Q: What is the target, and where is its site?

A: It is an ADF-H domain-containing protein, or possibly one domain of it. The site combines a largely hydrophobic helical surface with a strand and neighboring loops. All structures and outcomes here are computed, not measured.

Q: The target sequence is: MDESEIQEKLKNGWIKSRLYIEIMAGEKQLAEDALKEHVRKLKDVKDSVVLNEKYEGIQEVQNPPKGIKQAFSEVVQIDLLARNIDTLLYIVIFYAPSAVEVLEPHDLKIGIEQVQTVMNSVADLVHRFAASGLGGVVISTQQKPQA

The starting design, a 94-residue minibinder, is: NKLLKMIGEVFLKNMHQAAMTYLGLFKSEFKKDPSEAKEILKNVKEFEKEFLKDFKKLAKIFLGDDPELIKMYEKVKEKIKKEFKEFKDFLKKQ

Backbone model:
Amino acid sequence: MDESEIQEKLKNGWIKSRLYIEIMAGEKQLAEDALKEHVRKLKDVKDSVVLNEKYEGIQEVQNPPKGIKQAFSEVVQIDLLARNIDTLLYIVIFYAPSAVEVLEPHDLKIGIEQVQTVMNSVADLVHRFAASGLGGVVISTQQKPQA
Amino acid sequence: NKLLKMIGEVFLKNMHQAAMTYLGLFKSEFKKDPSEAKEILKNVKEFEKEFLKDFKKLAKIFLGDDPELIKMYEKVKEKIKKEFKEFKDFLKKQ
């Protein structure tokens, strides 16, 4: 997709974002293959266009999980266009990037029904955390903001 | 709520993937040094116990009382236990 097509989509309400997606495995080739397969599935998401993929290179994990002597990870940086905020939300939920940067447009119009749905969902999750019987670690992350 | 149902489904998918990632890490440890089978078995048992405990606790938050999601949770849990059992049984024969 060339720059003029990108600008036309942005004018039509599409959203350009940058995602950072990470994977870990016990072997370098396994980590790379799994990350590429994850990206391949992402490229099939309807109402979205992957613009660029930058694989940052396989790194050995310096502090591997308990009981693991060696693990490898890789991050891929994905630039994409999503048709609207619903599509972007779907991608973030189902493809679980470690970080998301919304790049364009600077101003975005969102329907009040969607704002209400997102806000109610966040409120419900927070309420479930407060009501849960989870151990101290999860409960301690549910602290109220200080005045 | 459609968004909360999507989040519950993703939670189940991600927990299954996390379990399979860790199982893969333990399999790689054995491949690299088969003489460590007993120590790896010990570590797999400890991981599985803590993982299933955390999975149950987090499921109460992410799934709520949705009966369809709870049914999916039970299926995912049994699949995880089966995969770990197969690898543990393999390690015991080493």

How do they meet?

A: The binder's first helix runs from target S121 and F94 to the loops carrying G26 and I68. Its second helix reaches target G67 and the region from R128 to L134.

Q: What does the first round, L25A/L58V, do?

A: It scores far below the start, with no reliable placement on the target. In the first helix, L25 lies against target A25 and I68, while L58 in the second only grazes target L134. Lost hydrophobic bulk is a plausible cause, but the two substitutions are not separated.

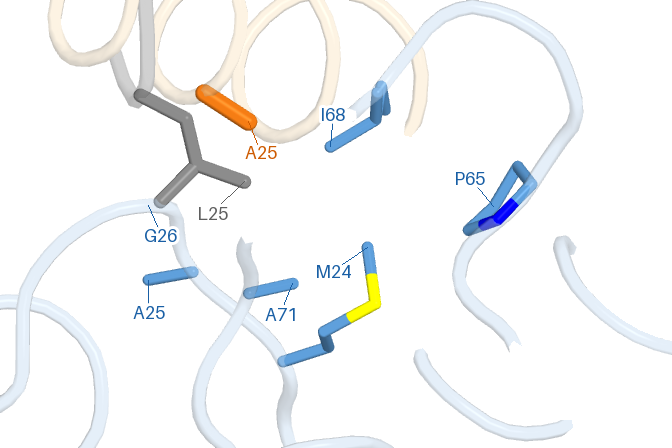
L25A near target A25 and I68, with the old side chain gray, the new one orange and target residues blue. Throughout, dashed lines are the polar contacts of just the one model drawn; the text goes by what most predictions agree on, which may be fewer bonds.

Q: And L58F/L63G?

A: The pair scores level with the start. The larger F58 rests on target L134, and binder F62 picks up target L125, while position 63 still only brushes target R128. The added contact brings no net gain.

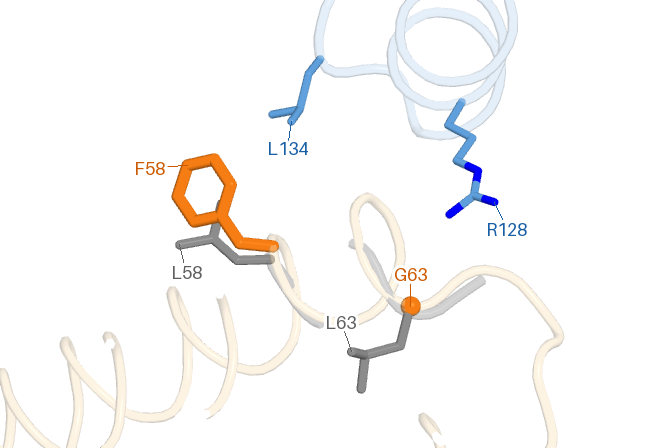
L58F/L63G beside target R128 and L134.

Q: What about L3S/K57E?

A: Again the score is about the same. Serine gives up leucine's packing against target L89, V118 and S121, and E57 leaves target L134. Binder N1 and L4 also lose contacts, while K31 and F62 gain some, which may compensate.

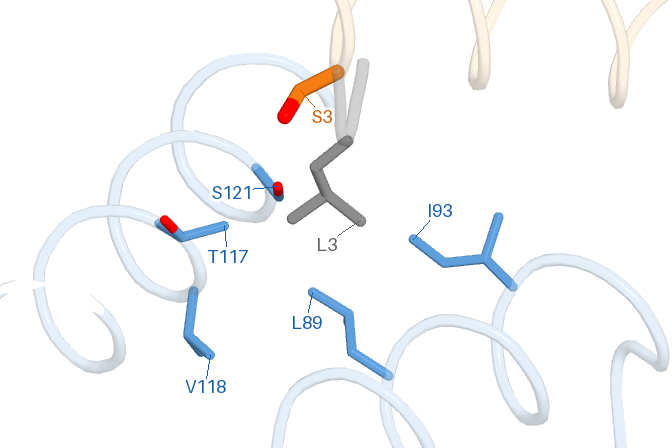
L3S near target L89, V118 and S121.

Q: How does K32R fare?

A: It scores above the start and becomes the best design so far. K32, in the first helix, hydrogen-bonds to target Q70 and the backbone of G26. R32 bonds to the backbone of both, so its broad guanidinium group may bridge the two loops better.

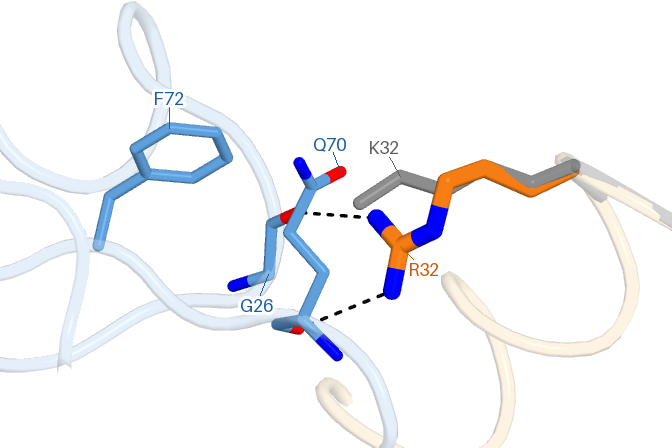
K32R with target G26 and Q70.

Q: With R32 in place, what does N14R/E29L do?

A: It falls far below the best design so far, and the predicted complex is uncertain. N14 only skims target A96, but E29 hydrogen-bonds to the backbone of target K69 and Q70. Leucine's side chain cannot make those bonds, a likely cost, though R14 may contribute.

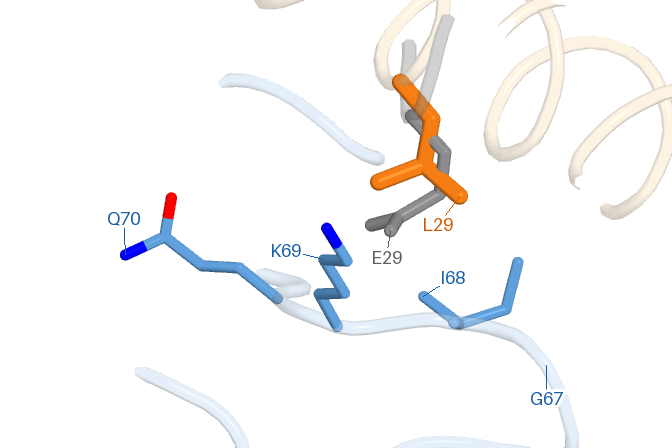
E29L beside target I68, K69 and Q70.

Q: And Y22A alone?

A: That scores below the best design so far. The first-helix tyrosine lies against target P65, which alanine does not reach. Aromatic rings stack well on proline, so losing that contact probably explains the drop.

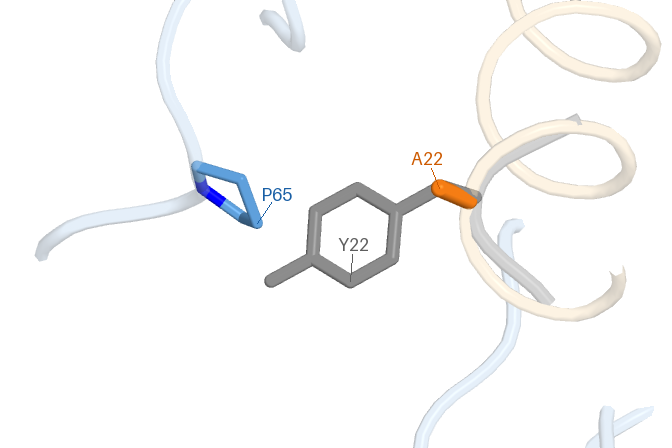
Y22A opposite target P65.

Q: What happens with K13L/R32E?

A: The design scores far below the best design so far and has no dependable docking. K13 has only slight contact with target F94, whereas R32 bonds to the backbone of target G26 and Q70. Glutamate cannot donate hydrogen bonds to backbone carbonyls, making it the likelier cause, although it is not isolated.

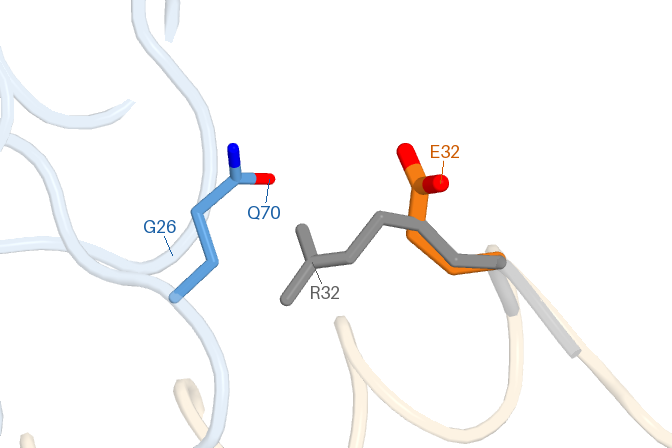
R32E near target G26 and Q70.

Q: What about I61V, in the second helix?

A: The score is essentially unchanged. Valine keeps the backbone hydrogen bond to target R128 and the contact with F129, trading target S132 and L134 for packing against R128. A smaller branched side chain seems adequate.

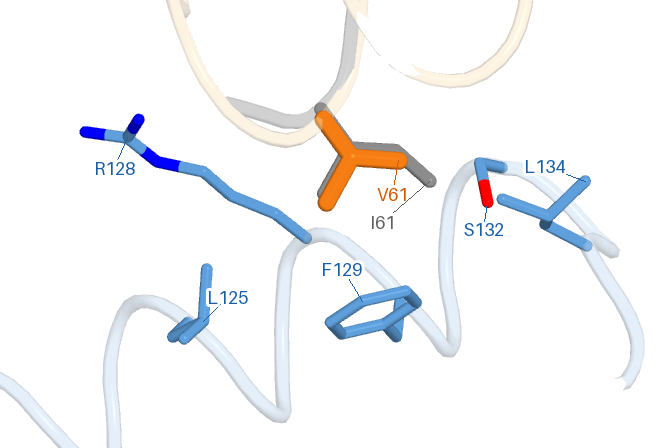
I61V among target R128, F129, S132 and L134.

Q: How does N14H/E29D do?

A: It scores above the K32R design, and both substitutions carry forward. H14 gains a hydrogen bond to the backbone of target I93. The shorter D29 leaves target I68 but keeps its bonds to the K69 and Q70 backbone. Binder L25 adds target M24, and R32 engages Q70 more fully. Neither substitution can take the credit alone.

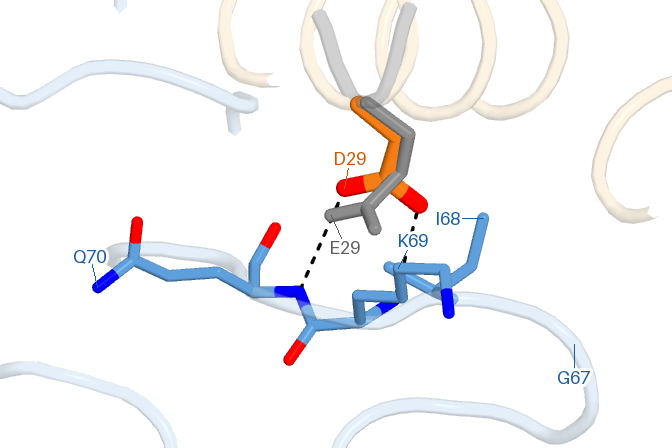
E29D beside target I68, K69 and Q70.

Q: And E46F/L63A, both in the second helix?

A: They score on a par with the best design so far. F46 reaches target K66, where glutamate has no lasting contact, and A63 loses a faint touch on target R128. Binder F62 gains target L125, but these shifts leave no net benefit.

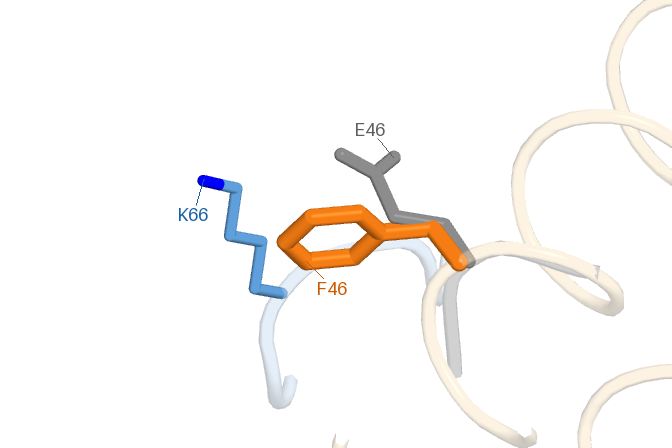
E46F next to target K66.

Q: What does Y22T/L25A give?

A: A score far below the best design so far. T22 meets target I68 instead of P65, and the alanine keeps I68 but loses target M24 and A25. Binder E36 also leaves target K69. Despite new contacts from binder H14, T21 and S28, shrinking both side chains probably leaves this patch underfilled.

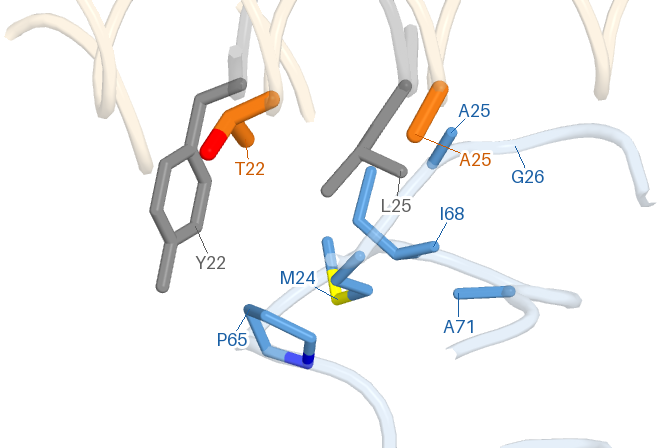
Y22T/L25A near target M24, A25, P65 and I68.

Q: And L25F?

A: It scores below the best design so far. Phenylalanine keeps leucine's partners, target M24, A25 and I68, and adds G26 and A71. Binder S28 and F62 also gain contacts, so lost packing does not explain the result.

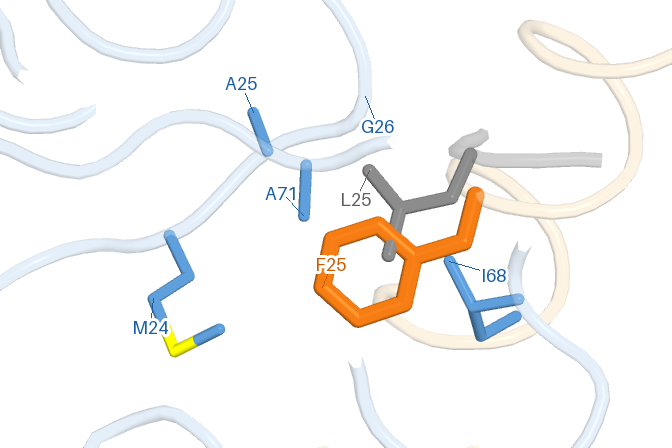
L25F among target M24, A25, G26, I68 and A71.

Q: What comes of V10G/F62Y?

A: It scores far above the best design so far and takes its place. G10, in the first helix, gives up most of valine's contact with target I93 and F94. Y62, like F62 in this design, only grazes target L125 and R128. Meanwhile, binder L3 gains target T117, and M6 gains Y90 and I93. Removing valine may let the helix settle closer, but the contacts explain little and tyrosine could be responsible.

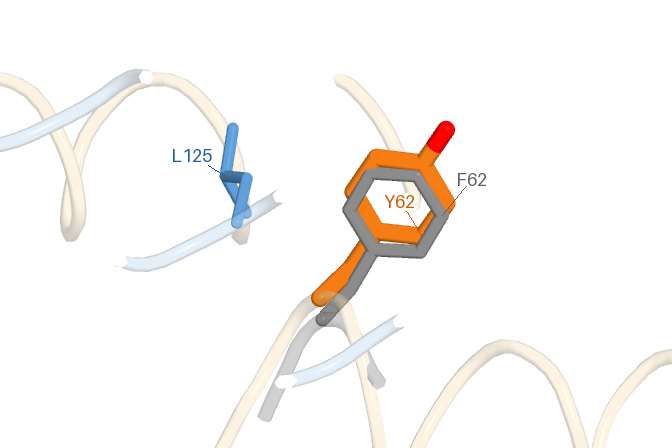
F62Y near target L125.

Q: With G10 and Y62 kept, how does D54E/I61V fare?

A: It scores about the same. Neither acid at position 54 holds on to the target. V61 again loses target S132 and L134 while keeping R128 and F129, which suggests the latter pair is enough.

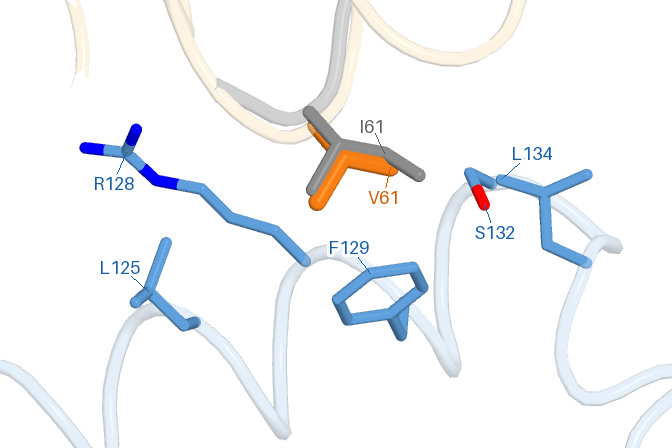
I61V with target R128, F129, S132 and L134.

Q: And D54E/K75E?

A: The score hardly moves. Position 54 in the second helix and position 75 in the third lack persistent target contacts before and after, which may be why even a charge reversal is tolerated. Binder L3 loses target T117 at no evident cost.

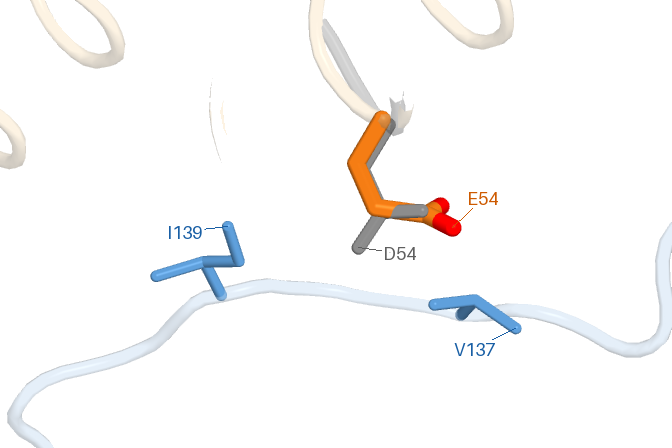
D54E with target V137 and I139.

Q: What about F26L/Y62H?

A: This scores level with the best design so far. L26 covers target I68 as phenylalanine does, so a ring seems unnecessary there. H62 retains only a light touch on target R128. Binder Y22 gains target I68 and a hydrogen bond to the K66 backbone.

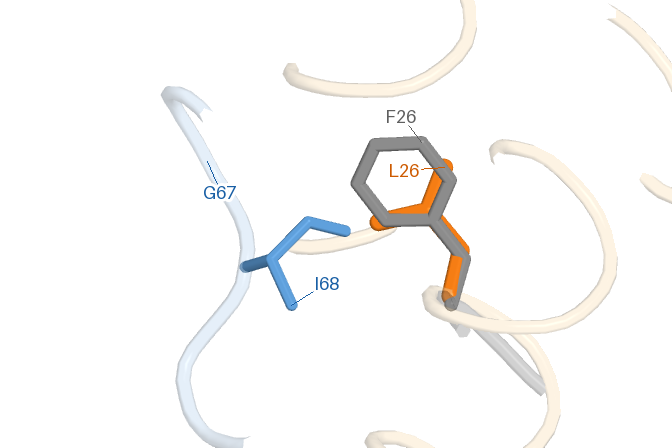
F26L beside target G67 and I68.

Q: How does S28V/K45E do?

A: It scores neither above nor below. In the first helix, V28 adds target E27 to serine's contact with G26, while binder R32 loses its bond to the target Q70 backbone, so the effects may cancel. Position 45 stays clear of the target.

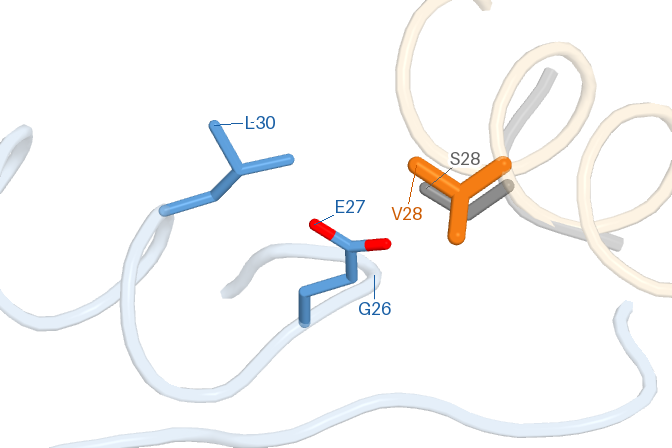
S28V near target G26 and E27.

Q: And Q17E/L25F?

A: The pair roughly matches the best design so far. Position 17 makes no sustained target contact either way. F25 adds target G26 to the M24, A25, I68 and A71 that leucine now reaches. Its earlier penalty is absent, perhaps because of the changed background or E17, but it still offers no advantage.

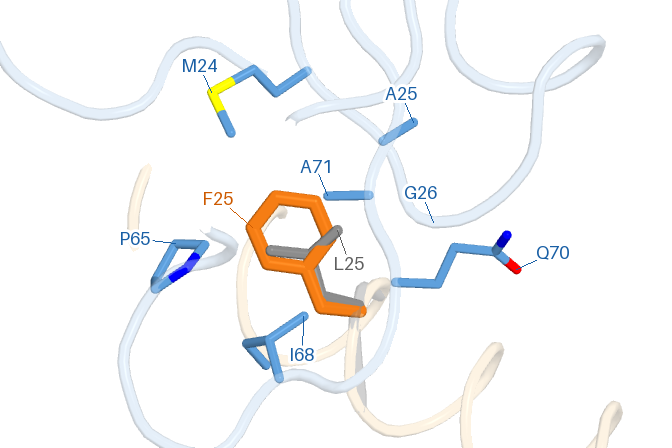
L25F with target M24, A25, G26, I68 and A71.

Q: Which design is best overall?

A: The one carrying V10G/N14H/E29D/K32R/F62Y. It scores far above the start, and its interface is predicted with confidence.

Its sequence is: NKLLKMIGEGFLKHMHQAAMTYLGLFKSDFKRDPSEAKEILKNVKEFEKEFLKDFKKLAKIYLGDDPELIKMYEKVKEKIKKEFKEFKDFLKKQ

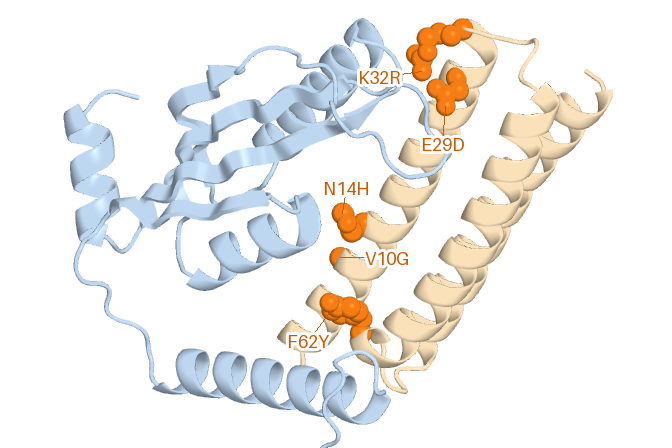
The final complex, with the target pale blue, the binder pale orange and side chains that differ from the start as orange spheres.

Q: What does this target want from a binder?

A: Along the loops, the predictions favor an aromatic residue at binder position 22 against target P65, leucine at 25 against target M24, A25 and I68, and a hydrophobic residue at 26. They favor a carboxylate at 29 for the target K69 and Q70 backbone, and arginine at 32 to bridge target G26 and Q70. Binder K31 and E36 add modelled salt bridges to target E27 and K69.

On the helical surface, hydrophobic binder residues L3, L4, M6 and I7 cover the region around target I93, F94, S121 and L125. Isoleucine or valine at 61 suits target R128 and F129. G10 with Y62, and H14 with D29, are favored only as pairs, and H14's hydrogen bond is absent from the final model.

The predictions argue against shrinking binder position 22 and, less directly because other substitutions accompany them, against alanine at 25, leucine at 29 and glutamate at 32. Extra bulk at 25, 28, 46 or 58 adds contacts without a predicted gain.